A binder for this site on a Flavobacteriaceae gamma-glutamylcyclotransferase faces a mixed chemical problem: greasy and aromatic side chains lie among charged ones and exposed backbone, so it must cover nonpolar surface without stranding polar groups. Our binder is a nanobody. All structures and binding effects here come from computation rather than measurement.

Target sequence: MQYLFTYGTLQNHEIQNHVFGRRLHGSRDILEAFRFSSEKIMGRYLVVEETKNTSDQIEGVVYELQQNELAMADQYEGEAYKKIEVSLKSGKIAWVYTKA

Starting nanobody: QVQLVESGGGLVQAGGSLRLSCAASGRTSSIYIIGWFRQAPGKEREIVGAIHWIIGLTYYADSVRGRVTISRDYAQNTVYLQMNSLKPEDTAVYYCAASERGGPFGPLYEEDAKYWGQGTQVTVSS

The predicted pose of the binder on its target:
């Protein structure tokens, strides 16, 4: 079992059904020392970057995933994103997608 | 396999409007993003905008923001690019592209664009 912190389209239940074949059960959480990127293309940004400033926070939802479901998430997010491991405000250790 | 076919290109006067269509066929159930790129002579291909096929969320490049609208007709498996206030600088071949990747939320990246149409020429005269 692994945690995935989401801040984008994977929170959408319709997307979850397409990607995982089920709706996910998650809880709200906070990613500290990250902000949405100021380098935006096309107006809506769901790319995060580390800032080293804990006052920079991103609200999101953390989901518990099976190992094979994490691979499904990797396929959905694509090659323009990479996954890093972070400690959330709740204390959970989770994966988060950032700009590759 | 997914096939994409663009249509609607042509010659238009500056200040005019044009609507491009991208008809998708084949195994379209695996597509999350459909977008538009353009390439002017002697320039690199650049993103124009994209739409998330499932949830309808749209993205536009800064160079065209406020002048274009991307929409979808889910029943027809078709994406439209409505271009207004056209300028000679908009002259290019316009390509439709599709990705089996969704991303957390962001533009359609060329490395994620698996399927491409043949392109349709748009020429904006002064």
């Amino acid at each position: 079992m692994q945690y995935l912190f989401t801040y984008g389209t994977l929170q959408n239940h319709e997307i979850q059904n397409h990607v995982f074949g089920r709706r996910l059960h998650g809880s709200r959480d906070i990613l500290e020392a990250f902000r949405f990127s100021s380098e935006k293309i096309m107006g809506r940004y769901l790319v995060v970057e580390e800032t080293k400033n804990t006052s920079d926070q991103i609200e999101g939802v953390v989901y518990e995933l099976q190992q094979n479901e994490l691979a499904m998430a990797d396929q959905y997010e694509g090659e323009a994103y990479k996954k890093i491991e972070v400690s959330l405000k709740s204390g959970k250790i989770a994966w988060v997608y950032t700009k590759a | 396999q997914v096939q994409l076919v663009e249509s609607g290109g042509g010659l238009v006067q500056a200040g005019g409007s044009l609507r491009l269509s991208c008809a998708a066929s084949g195994r379209t159930s695996s597509i999350y993003i459909i977008g538009w790129f353009r390439q002017a002579p002697g320039k690199e291909r650049e993103i124009v905008g994209a739409i998330h096929w499932i949830i309808g969320l749209t993205y536009y490049a800064d160079s065209v923001r406020g002048r274009v609208t991307i929409s979808r007709d889910y029943a027809q498996n078709t994406v439209y690019l409505q271009m207004n206030s056209l300028k000679p600088e908009d002259t290019a071949v316009y390509y439709c592209a599709a990705s089996e990747r969704g991303g957390p939320f962001g533009p359609l990246y060329e490395e994620d664009a698996k399927y491409w149409g043949q392109g349709t020429q748009v020429t904006v005269s002064s």

Residues are numbered sequentially along each chain, not by an antibody scheme. At the start, the binder's CDR1 and CDR2 loops rest against the target helix bearing E14, I15 and H18, while CDR3 runs past target T9, L46 and the stretch from Q75 to Y81. Each step makes one or more swaps in the current lead, the best design so far.

## Step 1: positions 54 and 103

Q: Binder I54 (CDR2) rests on target E14, I15 and H18, and the backbone of G103 (CDR3) hydrogen-bonds to target T9 and Y76. Can I54->L/G103->F out-bind the starting design?

A: No, it is predicted to fall far short, with no reliable pose. A phenyl ring probably cannot fit where glycine lies so close to the target, though the leucine may share the blame.

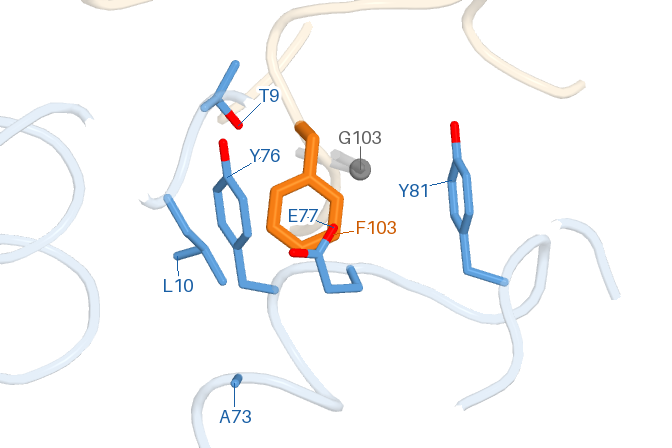
G103->F laid onto the earlier pose near target T9, Y76 and E77, with the old side chain gray, the new one orange and target residues blue. These views use one predicted model apiece and draw its polar contacts as dashes; only those that persist from model to model count as bonds in the text.

## Step 2: positions 53 and 101

Q: Binder W53 (CDR2) has no lasting target contact. R101 (CDR3) lies against target Q75 and G78 and hydrogen-bonds to the Q75 backbone. Does W53->S/R101->S weaken or strengthen binding?

A: It strengthens predicted binding, and this becomes the current lead. S101 keeps the hydrogen bond, while S53 stays off the target. Binder F105 gains packing on target Y7 and F36, and P104 leaves target L46. Shedding bulk may let the loops settle, but neither swap can be credited alone.

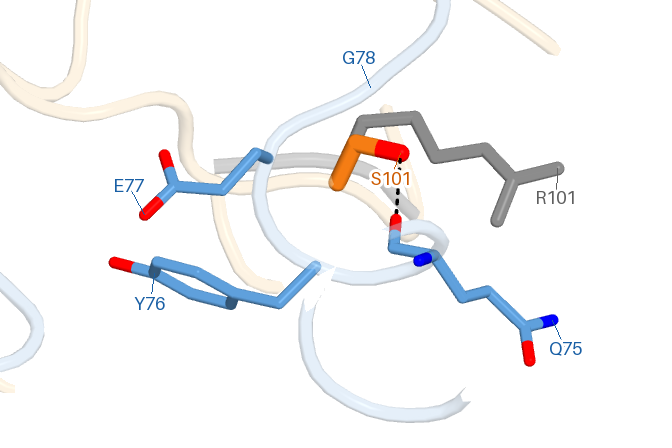
R101->S beside target Q75, Y76, E77 and G78.

## Step 3: position 106

Q: Binder G106 (CDR3) only grazes target T9. How would you describe the impact of G106->A on binding?

A: Negligible, by prediction, so the lead stays. Alanine also just brushes T9. Binder Y109 picks up target K99, while P104 loses a hydrogen bond to T9. The methyl group seems to be tolerated without finding anything useful to cover.

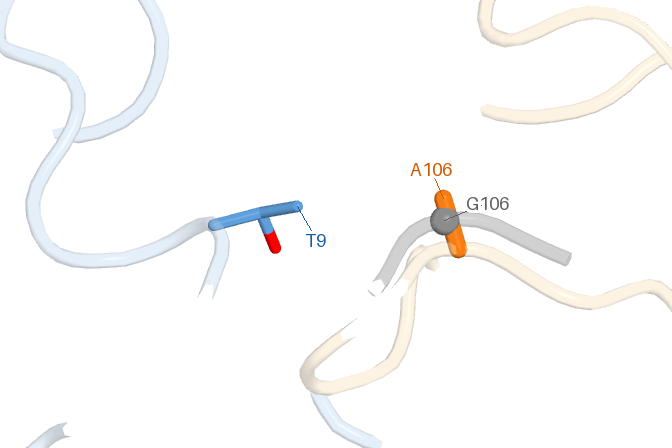
G106->A near target T9.

## Step 4: positions 52 and 55

Q: In CDR2, binder H52 touches target I15 and hydrogen-bonds to Y76, while I55 lies on target N12 and I15. True or false: H52->Y/I55->W makes the nanobody a weaker binder.

A: True, it is predicted to be much weaker, and no convincing complex forms. Both swaps add bulk around target I15, so crowding is plausible, though this pair cannot tell us which is responsible.

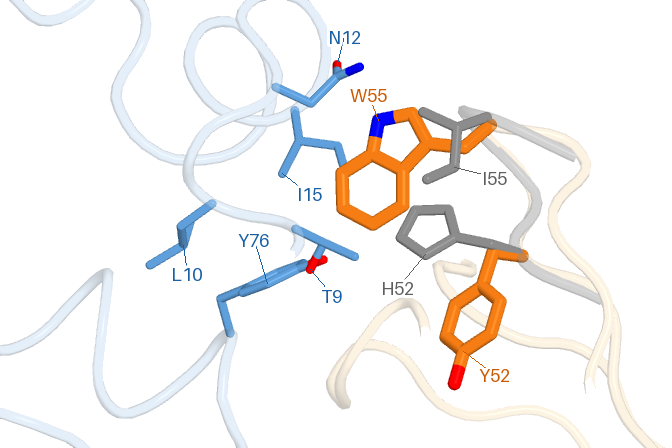
H52->Y/I55->W laid onto the earlier pose near target N12, I15 and Y76.

## Step 5: positions 52 and 109

Q: Binder H52 contacts target I15 and Y76. Y109 (CDR3) sits against target A80 and Y81, hydrogen-bonding to the latter. What happens to affinity with H52->N/Y109->L?

A: Computed affinity holds steady, and the lead is unchanged. N52 hardly reaches I15, L109 keeps only the packing on Y81, and both hydrogen bonds go. New contacts may compensate: binder F105 meets target R44 and V47, and binder P107 meets target I41.

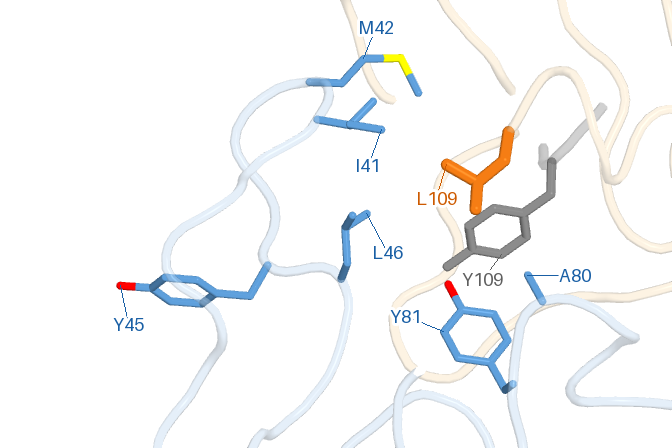
Y109->L near target M42, A80 and Y81.

## Step 6: position 105

Q: The ring of binder F105 (CDR3) nestles against target Y7, F36 and L46. Can F105->D out-bind the current lead?

A: No, it ties in the prediction and is not kept. D105 lies against target R44, bonds to it through the backbone, and hydrogen-bonds to target Y81. Binder Y109 also reaches target K99. Polar contacts apparently replace the lost ring packing, perhaps helped by the arginine's positive charge.

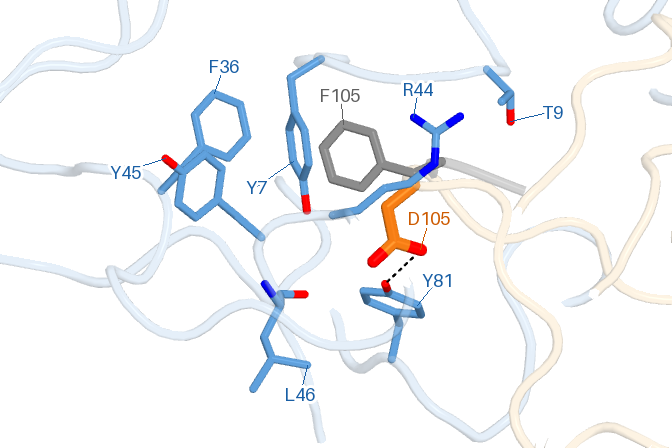
F105->D among target Y7, F36, R44, L46 and Y81.

## Step 7: position 32

Q: Binder Y32 (CDR1) covers target H18, V19 and Y76. Does Y32->R weaken or strengthen binding?

A: It sharply weakens predicted binding, leaving no dependable pose. This largely nonpolar patch probably suits a flat ring better than a flexible, charged chain that is costly to take out of water.

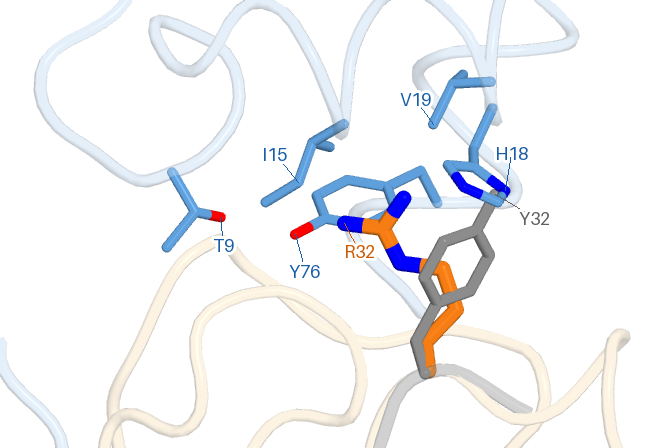
Y32->R laid onto the earlier pose by target H18, V19 and Y76.

## Step 8: position 54

Q: Binder I54 leans on the target helix at E14, I15 and H18. How would you describe the impact of I54->R?

A: Strongly negative, most likely: the modelled variant finds no clear placement. Arginine might in principle pair with target E14, but compact hydrophobic contact with the helix seems to matter more.

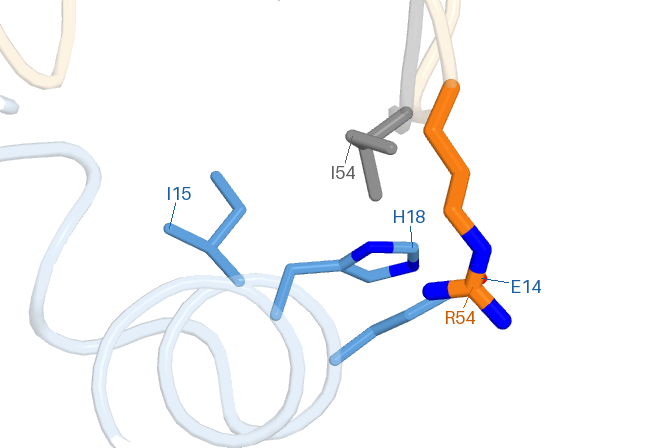
I54->R laid onto the earlier pose by target E14, I15 and H18.

## Step 9: position 108

Q: Binder L108 (CDR3) makes only glancing contact with target M42. True or false: L108->D makes the nanobody a weaker binder.

A: True, predicted binding drops steeply and the pose becomes uncertain. So faint a contact does not explain this. Leucine may support the shape of CDR3, or a charge may be unwelcome here.

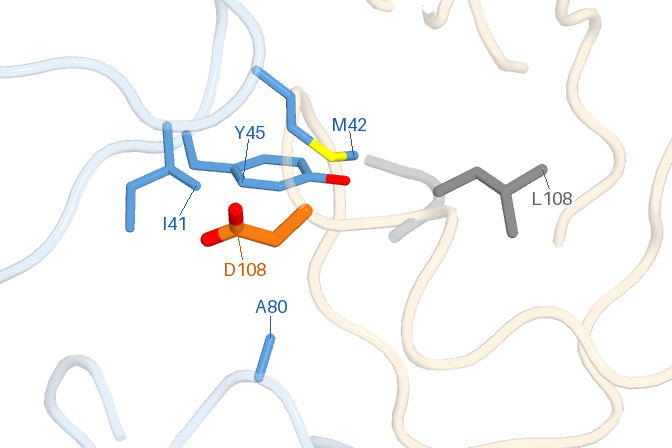
L108->D laid onto the earlier pose near target I41, M42 and Y45.

## Step 10: position 32

Q: Binder Y32 lays its ring across target H18, V19 and Y76. What happens to affinity when Y32->G is introduced?

A: Predicted affinity falls a long way, with no trustworthy pose. Glycine adds neither charge nor bulk, so losing the ring's packing is probably damaging in itself, although a looser CDR1 could contribute.

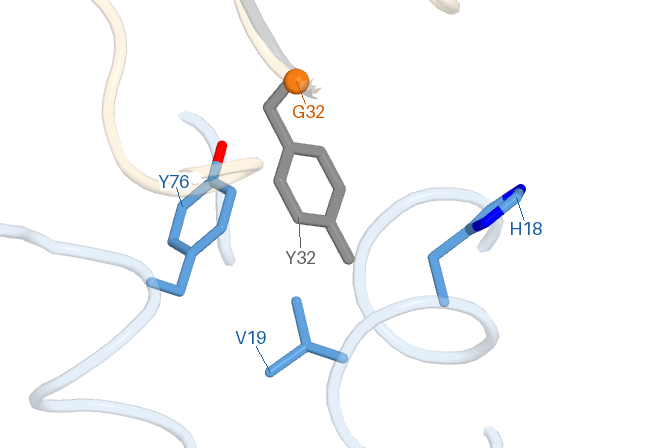
Y32->G laid onto the earlier pose by target H18, V19 and Y76.

## Step 11: position 107

Q: Binder P107 (CDR3) has no persistent contact with the target. Can P107->V out-bind the current lead?

A: Yes, it is predicted to, and it becomes the lead, carrying S53 and S101 along. V107 packs against target L46, a natural hydrophobic partner. Binder Y109 gains target K99 and D112 bonds to the backbone of target A80, while P104 gives up a hydrogen bond to T9. The gain may reflect both the new packing and a loop freed from proline's constraint.

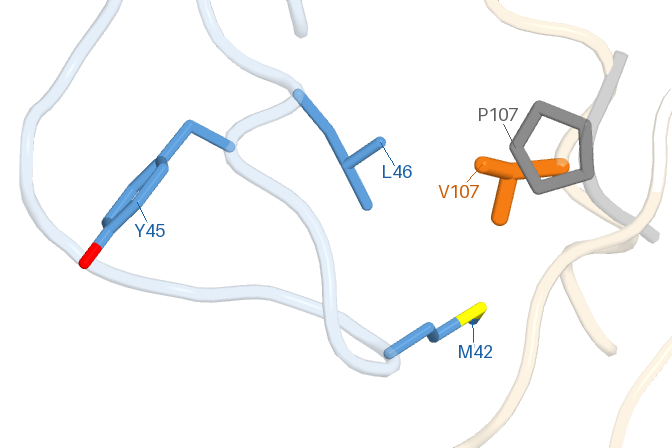
P107->V beside target M42, Y45 and L46.

## Step 12: position 104

Q: Binder P104 (CDR3) tucks against target Y7, E77 and Y81 and forms a backbone-to-backbone hydrogen bond with T9. Does P104->G weaken or strengthen binding?

A: It weakens predicted binding, so proline stays. G104 keeps that bond and adds backbone bonds to target T9 and E77, but the packing is gone. Binder G102 gains hydrogen bonds, G103 loses one, and Y59 reaches target M42. These changes apparently cannot repay the loss of proline's fit and rigidity.

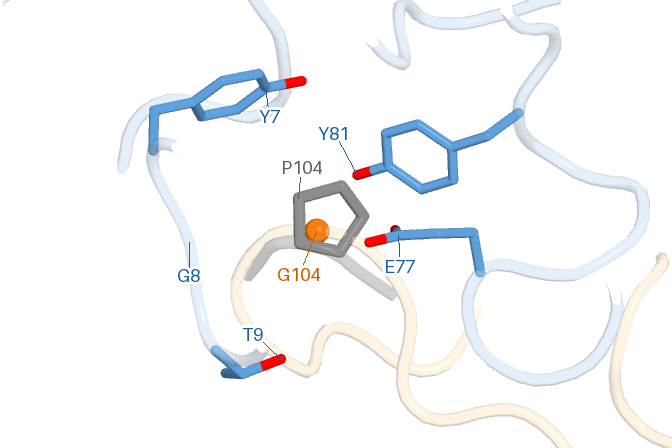
P104->G among target Y7, T9, E77 and Y81.

## Step 13: position 32

Q: Binder Y32 still contacts target H18, V19 and Y76. How would you describe the impact of Y32->F?

A: Negligible, most likely, and the lead keeps tyrosine. Modelled F32 covers the same residues, though binder D112 loses its bond to target A80. Taken with the arginine and glycine results, this suggests that the ring matters and the hydroxyl is dispensable.

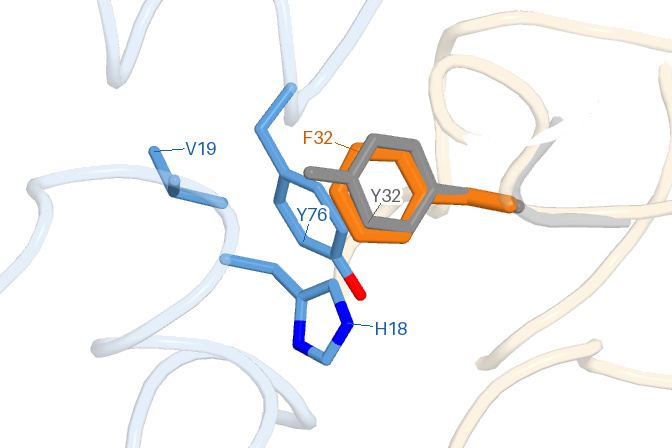
Y32->F against target H18, V19 and Y76.

## Step 14: position 52

Q: Binder H52 sits on target I15 and hydrogen-bonds to Y76. True or false: H52->W makes the nanobody a weaker binder.

A: True, it is expected to be far weaker, and it has no well-defined pose. Space here seems limited: the larger tyrosine also accompanied a steep loss, while the smaller asparagine was tolerated, though each came with a second swap.

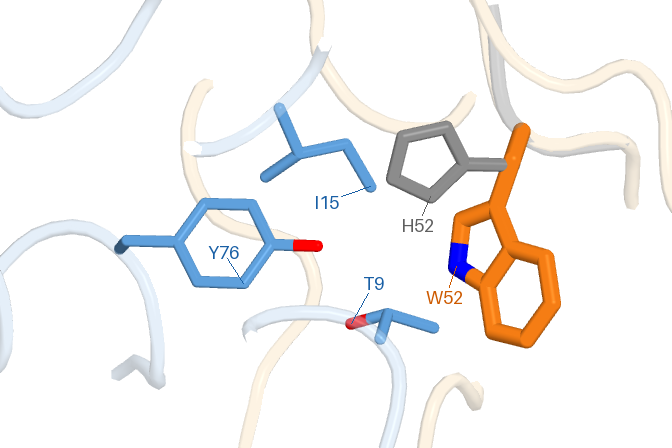
H52->W laid onto the earlier pose near target T9, I15 and Y76.

## Step 15: position 102

Q: Binder G102 (CDR3) hydrogen-bonds to target Y76, backbone to backbone. What happens to affinity with G102->D?

A: Computed affinity plunges, and no credible pose emerges. Such a close approach probably leaves little room for a side chain, and a carboxylate could also be repelled by nearby target E77.

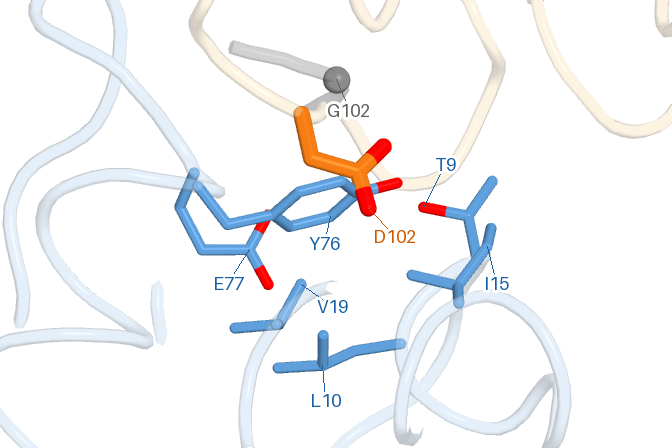
G102->D laid onto the earlier pose near target T9, Y76 and E77.

## Step 16: positions 100 and 104

Q: In CDR3, binder E100 only skims target Q75, while P104 fits against target Y7, E77 and Y81 and bonds to T9. Can E100->V/P104->E out-bind the current lead?

A: No, it falls far short in the prediction, with its placement unresolved. Glutamate would remove the proline ring and bring negative charge toward target E77. That fits the earlier preference for proline, but the valine's share is unknown.

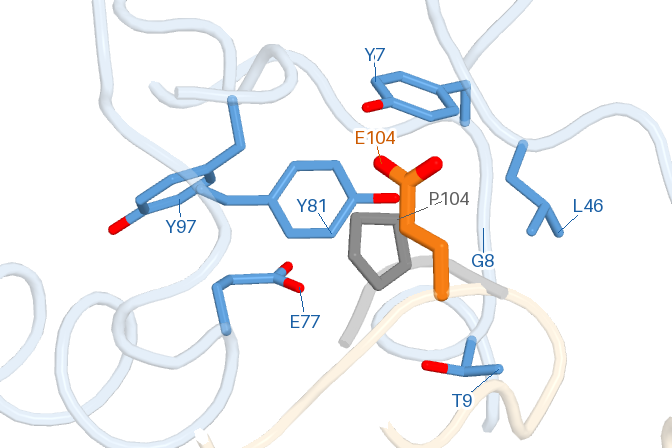
P104->E laid onto the earlier pose among target Y7, T9, E77 and Y81.

## Step 17: position 54

Q: In the lead carrying V107, binder I54 still meets target E14, I15 and H18. Does I54->R weaken or strengthen binding here?

A: It greatly weakens predicted binding, again without a reliable pose. The change in CDR3 does not rescue arginine, which supports a local preference for a nonpolar side chain.

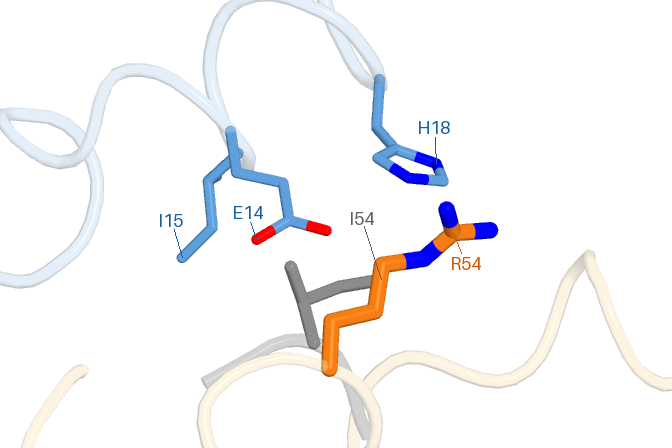
I54->R laid onto the earlier pose beside target E14, I15 and H18.

## What this target wants

The best design carries W53->S/R101->S/P107->V. It is predicted to bind far better than the start, with moderate confidence in its modelled interface.

Final nanobody: QVQLVESGGGLVQAGGSLRLSCAASGRTSSIYIIGWFRQAPGKEREIVGAIHSIIGLTYYADSVRGRVTISRDYAQNTVYLQMNSLKPEDTAVYYCAASESGGPFGVLYEEDAKYWGQGTQVTVSS

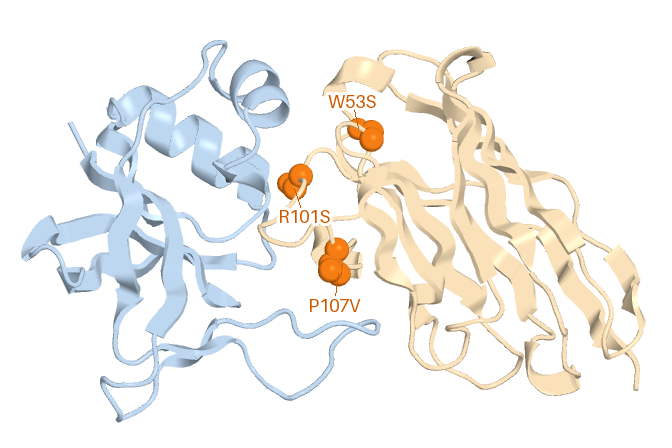
The final complex, with the target pale blue, the binder pale orange and side chains that differ from the start as orange spheres.

The predictions favor an aromatic ring at binder position 32, tyrosine or phenylalanine, over target H18, V19 and Y76. Along the target helix at I15, they favor a modest side chain at binder 52 and isoleucine at 54, with I55 alongside, although 55 was never changed alone.

In CDR3, they favor keeping G102, G103 and P104, whose backbone bonds to target Y76 and T9, with proline filling the space by target Y7, E77 and Y81. The case for G103 rests on a paired swap. Valine at binder 107 suits target L46, and the serines at 53 and 101 are favored as a pair. Binder 105 accepts either a ring or aspartate, and 106 tolerates alanine.

The predictions argue against tryptophan at binder 52, arginine at 32 or 54, aspartate at 102 or 108, and stripping the ring from 32 or 104. Overall, they favor a close backbone fit flanked by well-sized nonpolar side chains.